# Substitutions at a nanobody interface with methionine aminopeptidase

The target was a bacterial methionine aminopeptidase, the enzyme that removes the initial methionine from new proteins. The site consisted mostly of loops beside a stretch of helix.

Target sequence: MIIIKSQRELELMRKAGKITALALEEIEKHIKPGITTLELNKIAEEFILSQNATPTFKGYQGFPAAICTSVNEEVVHGIPGLKILKDGDIISVDVGAEFEGYNGDAARTFPVGNVKSDAMHLIEVTKQSFFEGIAYAKPGYRLSDISNAVQRYVESHNFSVVRDYVGHGIGQKMHEDPQIPNFGPPGKGPRLRQGMTLAIEPMVNMGGYEVYTLENNWTVVTKDGSLSAHYENTIAITDGEPEILTMI

Starting nanobody: DVQLVESGGGLVQPGGSLRLSCAASGFTDSIQEMGWFRQAPGKEREFIGAIYISSGSPFYAVSVKGRFTISRDNSKNTLYLQMNSLRPEDTAVYYCAANVYDRSTGSLIIYWGQGTLVTVSS

Folding the sequences together gives this model.
């Protein structure tokens, strides 16, 4: 069952989304060679708390940190810890913030120092695939129109879309219906309706699409060791263009 | 009070093996992960690998994957680094670190050992 949000609920989600976006901006200021991913987690958690919000991921299904930090071949769900960022790394940071019972969810992939041109290309294609997808995030389209647009754009650049992890509805729960794959044929699934709130999150591998979870039971990595990038926003479907809740 | 003590460093020939130990003591809070770093003269500290205490799952930097193994003795809070096929470029001071959940602050904190020297030379 897909939950349609009232104007009051959307206003709370705009506030949660703004906090989420500002947290990502605060984290970005500190991304440089020599910082640990745990230091980034501390910065993020302190910022979210300072905004009278809570980091949704902390304790969520046992996750031990406020944010996910996924470096290079790590796709999603990387645990902040002892790893030190190096010049040439890329890092995906995923932030969830809950404000007055409502959630925002967003992710960005940042270069660390001077990265190679193919890594920058991966980052840019991943980001642009999000925008290609949400061009279909309007009444009159179906959910898989978003999924198909993401896939077409990514594959036209000779990258691959992660198949095992999906976007989702979002609201009072971090994960609500529907599931939103980043691939598939167009014209399928639920019709998009005003008041739906969706986390659209392309996860793009430089090599093949296959992934697996490390023995820590959280961190997902590319099977072939290639770089992976993640870009995500929470959006609301309107009567026209989608509203991106997690952009400043 | 809180201590990480590395041991097992020394001189070893190229192609040889060495096992480092890190004994953790004085921790009243929950250790979440333990790991190894190294620092060669004039270089920045390099991450080697770590192990999650809850799952016993190790993970490694690319530079040492397949040559180094991290393990832990659950009963003694001791972390091990088994280093095989050693090369002169593995010469460094090796440091143990612990990522600890501090109940008083509700935050994760890193503690460092003093280091143990490994020299790989003919």
């Amino acid at each position: 069952m897909i939950i349609i949000k009232s104007q009051r609920e959307l206003e709370l989600m705009r506030k949660a989304g703004k906090i989420t976006a500002l947290a990502l901006e605060e984290i970005e200021k500190h991304i440089k060679p020599g910082i640990t991913t745990l230091e980034l987690n501390k910065i993020a958690e302190e910022f979210i708390l300072s905004q009278n919000a809570t980091p949704t991921f902390k304790g969520y299904q046992g996750f031990p940190a406020a944010i996910c930090t996924s470096v290079n071949e790590e796709v999603v769900h990387g645990i902040p810890g002892l790893k030190i960022l190096k010049d040439g790394d890329i890092i995906s940071v995923d932030v969830g913030a809950e404000f007055e019972g409502y959630n925002g969810d967003a992710a960005r992939t940042f270069p660390v120092g001077n990265v190679k041109s193919d890594a920058m290309h991966l980052i840019e294609v991943t980001k642009q695939s999000f925008f290609e997808g949400i061009a279909y995030a309007k009444p009159g389209y179906r959910l898989s129109d978003i999924s198909n647009a993401v896939q077409r754009y990514v594959e036209s650049h000779n990258f691959s879309v992660v198949r095992d992890y999906v976007g989702h509805g979002i609201g009072q729960k971090m994960h609500e219906d529907p599931q939103i794959p980043n691939f598939g044929p167009p014209g399928k699934g639920p019709r998009l309706r005003q008041g739906m709130t969706l986390a659209i999150e392309p996860m793009v591998n430089m090599g093949g699409y296959e992934v697996y979870t490390l023995e820590n039971n959280w961190t997902v990595v590319t099977k072939d060791g290639s770089l992976s990038a993640h870009y995500e926003n929470t959006i609301a479907i309107t009567d026209g263009e989608p509203e991106i809740l997690t952009m400043i | 009070d809180v201590q990480l003590v590395e041991s097992g460093g020394g001189l070893v020939q190229p192609g040889g093996s060495l096992r480092l130990s890190c004994a953790a003591s004085g921790f009243t809070d929950s250790i979440q992960e333990m790991g190894w770093f190294r620092q060669a003269p004039g270089k920045e500290r390099e991450f080697i690998g770590a192990i999650y205490i809850s799952s016993g799952s190790p993970f490694y930097a690319v530079s040492v994957k397949g040559r180094f193994t991290i393990s832990r003795d659950n009963s003694k809070n001791t972390l091990y680094l088994q280093m095989n096929s050693l090369r002169p470029e593995d010469t460094a001071v090796y440091y143990c670190a612990a990522n600890v959940y501090d109940r008083s602050t509700g935050s994760l904190i890193i503690y460092w050992g003093q280091g143990t020297l490994v020299t790989v030379s003919s």

Numbering is sequential along each chain and follows no antibody scheme. Initially, the nanobody's CDR1, CDR3 and framework gathered around target Leu82, CDR3 also covered target Leu38, and CDR2 reached target Glu215 and Asn216.

All structures and outcomes here came from prediction rather than measurement. Each step modified the baseline, meaning the best design so far.

## Step 1

S55I, A97V, L108S and I110Y came first. Binder Ser55 had grazed target Glu215 and Asn216, while the other three covered target Thr36, Leu38 and Leu82 between them. Set against the baseline, the variant was a weaker predicted binder and was dropped. It had no reliable pose, but serine may have stripped hydrophobic cover from target Leu38.

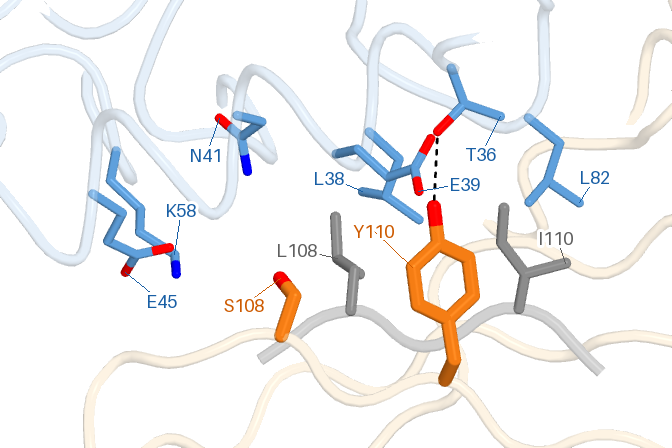
I110Y and L108S near target Leu38 and Leu82, with old side chains gray, new ones orange and target residues blue. In every panel, a dashed line is a polar contact in that particular model; the text goes by what most predictions agree on, which may be fewer bonds.

## Step 2

E33R, G35E, S57D and I110M replaced three neighbors of target Leu82 and a serine against target Glu215. Binder Glu33 had hydrogen-bonded to that leucine's backbone. With these substitutions, the complex was predicted to be less stable. Its geometry was uncertain, though charge reversal could have broken the hydrogen bond.

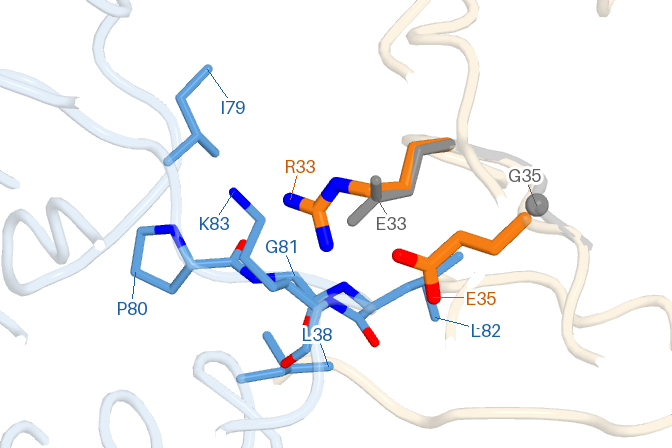
E33R and G35E, overlaid on the baseline pose near target Gly81 and Leu82.

## Step 3

D29F, Q32L, R103S and I109T changed residues without steady contacts, except for binder Ile109, which brushed target Leu38. They left predicted binding about the same and were not kept. Binder Leu32 skimmed target Pro64 and Ile79, and binder Asn99 gained a hydrogen bond to the target Pro80 backbone. Packing lost elsewhere, at target Ile79, Leu82 and Lys83, perhaps offset the gains.

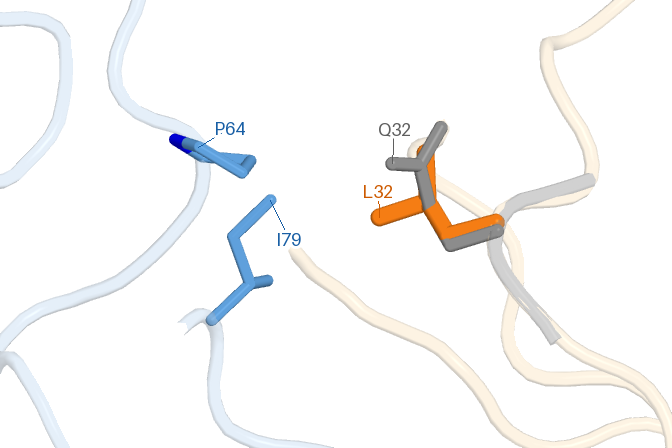
Q32L near target Pro64 and Ile79, with the old binder overlaid on the new pose.

## Step 4

E33I, S55A and G106N altered the hydrogen-bond partners of target Leu82 and Lys58, plus a serine grazing target Glu215. This variant was a weaker computed binder than the baseline. No dependable pose emerged, but isoleucine's side chain cannot hydrogen-bond as glutamate's did, a plausible cost.

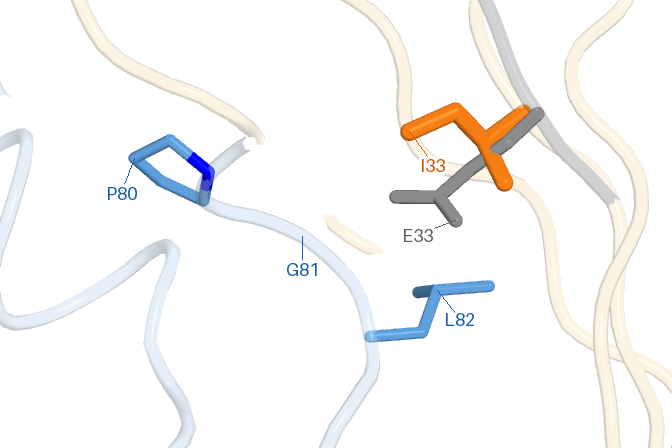
E33I, overlaid on the baseline pose near target Pro80, Gly81 and Leu82.

## Step 5

G35A, S57D, G106H and L108F replaced residues beside target Leu82, Glu215, Lys58 and Leu38, respectively. The modelled complex became less stable. Its contacts were unresolved, although binder Asp57 might have been repelled by target Glu215.

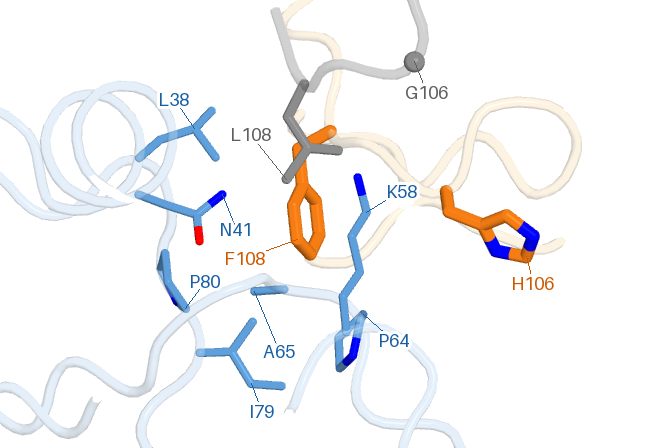
L108F and G106H near target Leu38, Lys58 and Pro64.

## Step 6

E33F, N99V and I110F changed three residues resting against target Leu82. Together they reduced predicted binding. The nanobody could not be placed reliably; two added rings may have crowded the leucine while a hydrogen-bond partner disappeared.

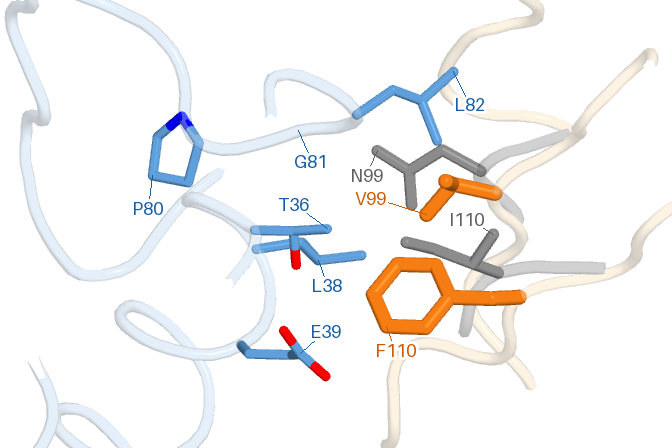
I110F and N99V, overlaid on the baseline pose near target Leu38 and Leu82.

## Step 7

E33F, A97S and N99F also replaced residues surrounding target Leu82. The variant was expected to bind more weakly than the baseline. No trustworthy pose resulted. Perhaps aromatic bulk suited this loop poorly, since it presented polar backbone as well as a hydrophobic side chain.

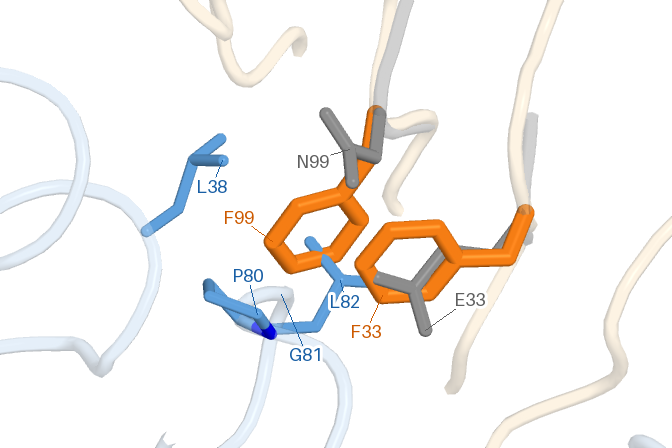
E33F and N99F, overlaid on the baseline pose near target Pro80, Gly81 and Leu82.

## Step 8

S57R, G106L and L108R changed the partners of target Glu215, Lys58 and Leu38, respectively. A binder carrying them was predicted to form a less stable complex. The arrangement was unclear, but a charge at binder position 108 may have been costly against hydrophobic target Leu38.

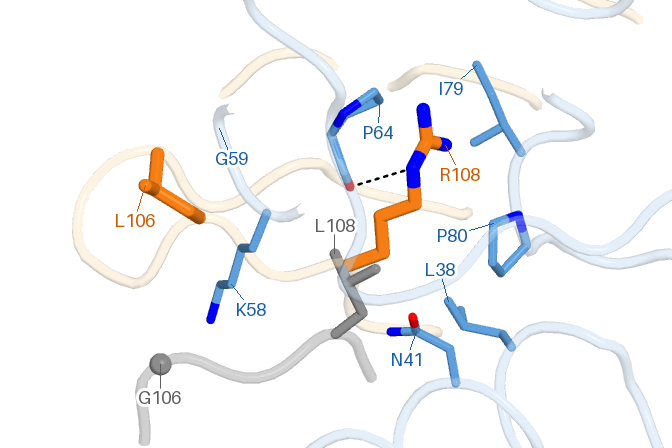
L108R and G106L near target Leu38, Lys58 and Pro64.

## Step 9

Y52L, N99H and I109L replaced a tyrosine lying against target Ile79 and Asn216, an asparagine against target Leu82 and an isoleucine brushing target Leu38. The combination lowered computed binding. It yielded no firm contacts, though histidine may have been too large beside target Leu82.

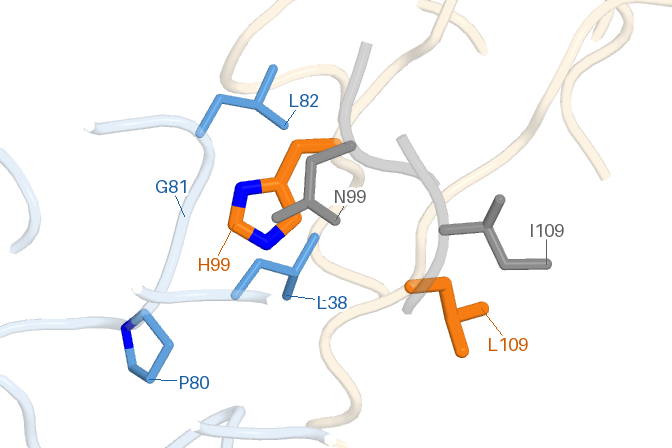
N99H and I109L near target Leu38 and Leu82.

## Step 10

Y52N, S55H and G106D altered two neighbors of target Asn216 and the glycine whose backbone hydrogen-bonded to target Lys58. Compared with the baseline, this was a weaker predicted binder. Without a reliable pose, the cause remained unexplained.

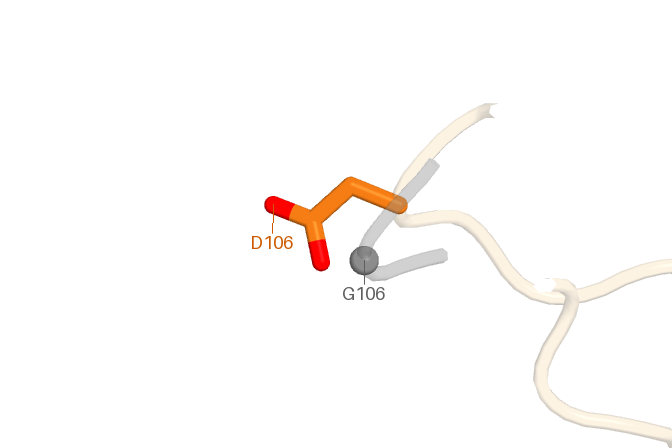
G106D, overlaid on the baseline pose, with no target residue close enough to draw.

## Step 11

E33L, Y52Q and I109L changed residues contacting target Gly81 and Leu82, Ile79 and Asn216, and, faintly, Leu38. The resulting complex was computed to be less stable. Its placement was uncertain, but losing the carboxylate at binder position 33 was again a possible cause.

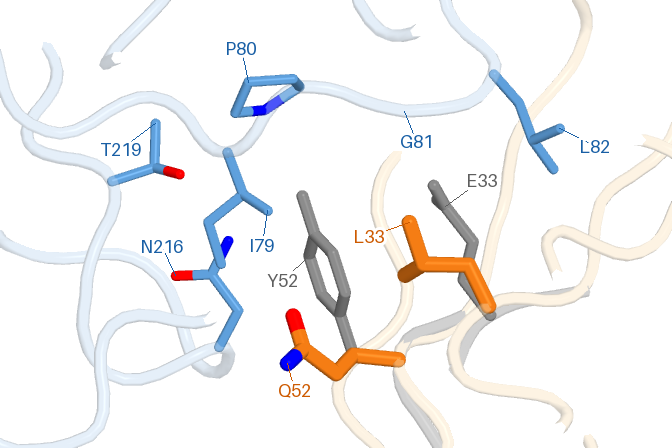
E33L and Y52Q, overlaid on the baseline pose near target Ile79, Leu82 and Asn216.

## Step 12

Q32F, Y52E, N99A and I109D replaced an unengaged glutamine and neighbors of target Asn216, Leu82 and Leu38. They scarcely altered predicted binding, so the starting design remained the baseline. Binder Phe32 met target Ile79 and Gly81, binder Glu52 hydrogen-bonded to target Asn216, and the small binder Ala99 still fitted against target Leu82. Binder Phe47 lost contact with target Leu82 and Lys83, possibly cancelling the gains.

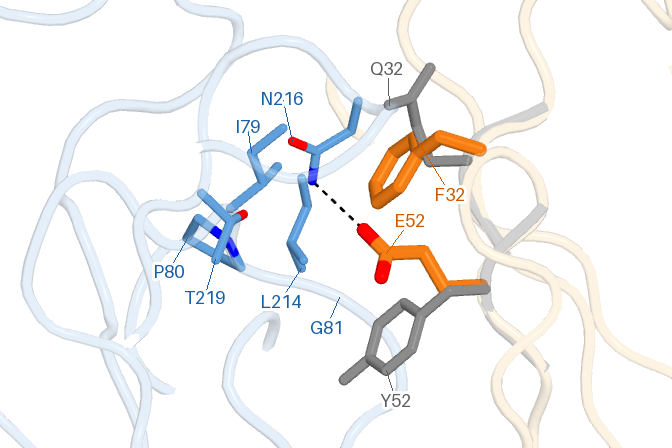
Y52E and Q32F near target Ile79, Gly81 and Asn216, with the old binder overlaid on the new pose.

## Step 13

Y52P, I109V and I110T shortened the tyrosine against target Ile79 and two isoleucines near target Leu38, the second also touching target Leu82. The variant was a weaker modelled binder than the baseline. Its pose was unsettled; proline could have distorted CDR2, and threonine offered less hydrophobic surface.

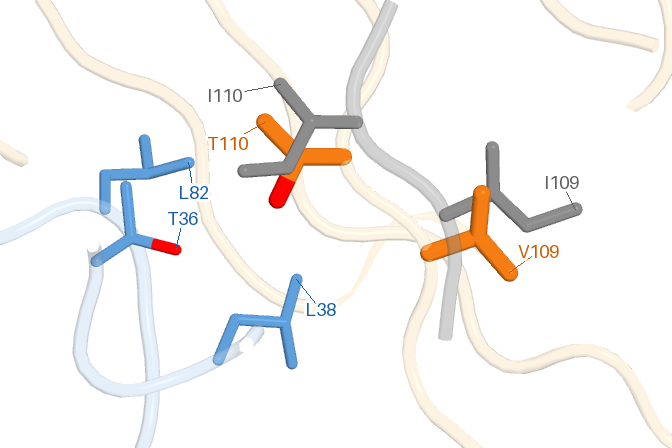
I110T and I109V near target Thr36, Leu38 and Leu82.

## Step 14

G35D, S55G, P58G and N99Y changed two neighbors of target Leu82, a serine grazing target Asn216 and a proline without steady contacts. With them, the complex was expected to be less stable. No credible pose appeared, but aspartate and tyrosine may have crowded the leucine.

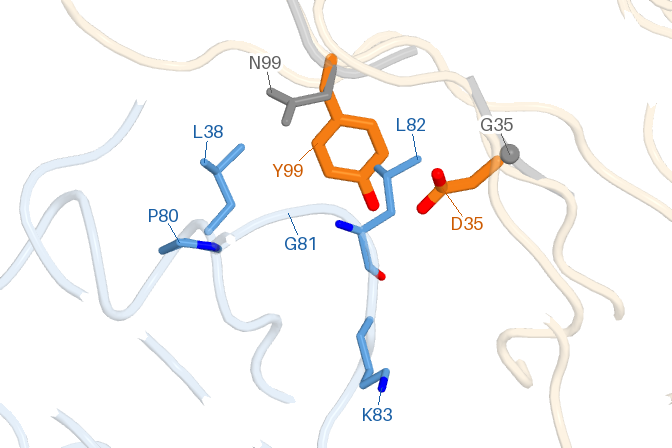
N99Y and G35D, overlaid on the baseline pose near target Pro80 and Leu82.

## Step 15

Q32L, S57R and I109V replaced the unengaged glutamine, the serine against target Glu215 and the isoleucine brushing target Leu38. They boosted predicted binding, and all three entered the baseline.

Binder Arg57 formed a salt bridge with target Glu215, binder Leu32 settled against target Pro64, and binder Val109 stayed peripheral. Binder Asn99 also hydrogen-bonded to the target Pro80 backbone. Charge pairing and hydrophobic contact probably helped, although neither Q32L in step 3 nor S57R in step 8 had brought a gain in other company.

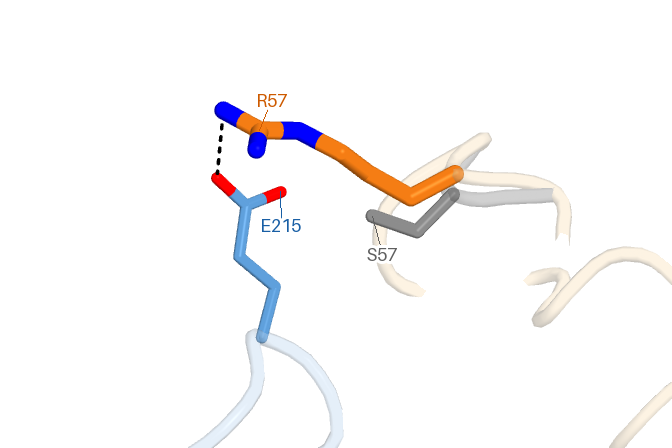
S57R beside target Glu215, with the old binder overlaid on the new pose.

## Step 16

N99D, T105I, G106L and I110V altered the hydrogen-bond partners of target Pro80 and Lys58, a threonine grazing that lysine, and the isoleucine spanning target Leu38 and Leu82. Against the new baseline, the variant was a far weaker predicted binder and was discarded. Its contacts were uncertain. Aspartate lacks asparagine's amide donor, so it may have forfeited the bond to target Pro80.

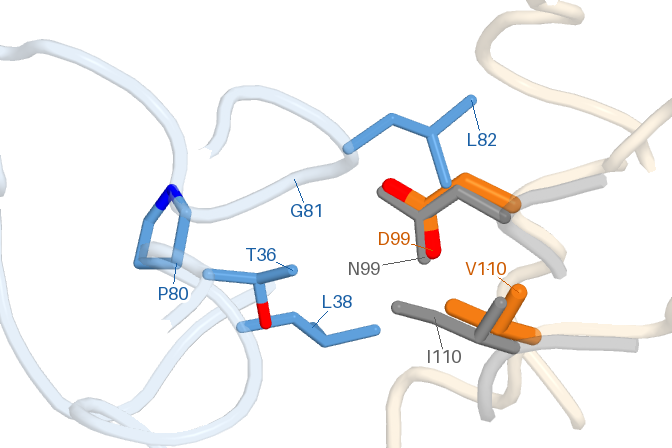
N99D and I110V near target Leu38, Pro80 and Leu82.

## Step 17

E33D, Y52E, G106N and I110K replaced the hydrogen-bond partners of target Leu82 and Lys58, the tyrosine against target Asn216, and the isoleucine spanning target Leu38 and Leu82. With these substitutions, the complex was predicted to be far more stable, and all four were kept.

Binder Asp33 preserved the hydrogen bond to the target Leu82 backbone, and binder Lys110 still lay against both leucines, presumably through its long hydrocarbon stem. Binder Glu52 and Asn106 made only glancing contacts. Meanwhile, binder Arg57 gained salt bridges with target Glu73 and Glu74, despite approaching positively charged target Lys83, and binder Phe37 lost its packing. The nanobody may have shifted into better charge pairing, but no single substitution could be credited.

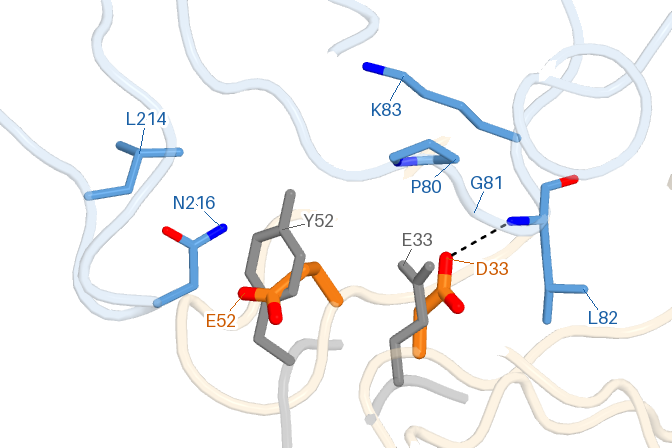
E33D and Y52E near target Gly81, Leu82 and Asn216.

## What the target wants

The best design came from step 17 and was predicted to bind far better than the start. It carried Q32L, E33D, Y52E, S57R, G106N, I109V and I110K.

Final nanobody: DVQLVESGGGLVQPGGSLRLSCAASGFTDSILDMGWFRQAPGKEREFIGAIEISSGRPFYAVSVKGRFTISRDNSKNTLYLQMNSLRPEDTAVYYCAANVYDRSTNSLVKYWGQGTLVTVSS

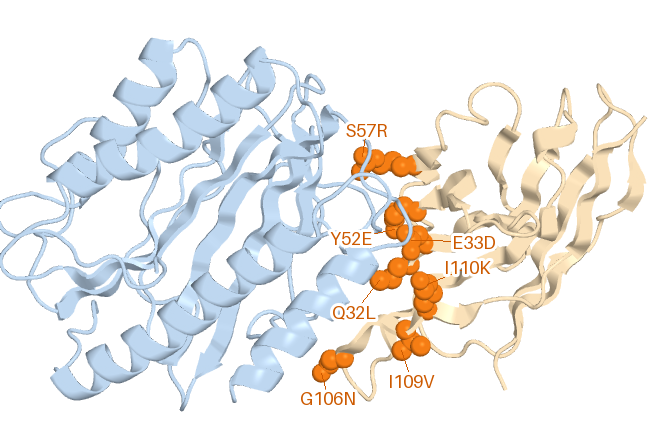
The final complex, with the target pale blue, the binder pale orange and side chains differing from the start as orange spheres.

The predictions favored a close fit around target Leu82, with an acidic side chain at binder position 33 bonding to its backbone, compact binder Ala97 alongside, and binder Asn99 bonding to target Pro80. They also favored leucines at binder positions 32 and 108 over the hydrophobic patch of target Pro64 and Leu38, lysine or isoleucine at binder position 110, and arginine at binder position 57 facing the target's glutamates.

Because substitutions always came in groups, the cautions are tentative. On the binder, the predictions argued against removing the acid at 33, enlarging Gly35, putting aspartate at 57, adding bulk or negative charge at 99, and replacing Leu108.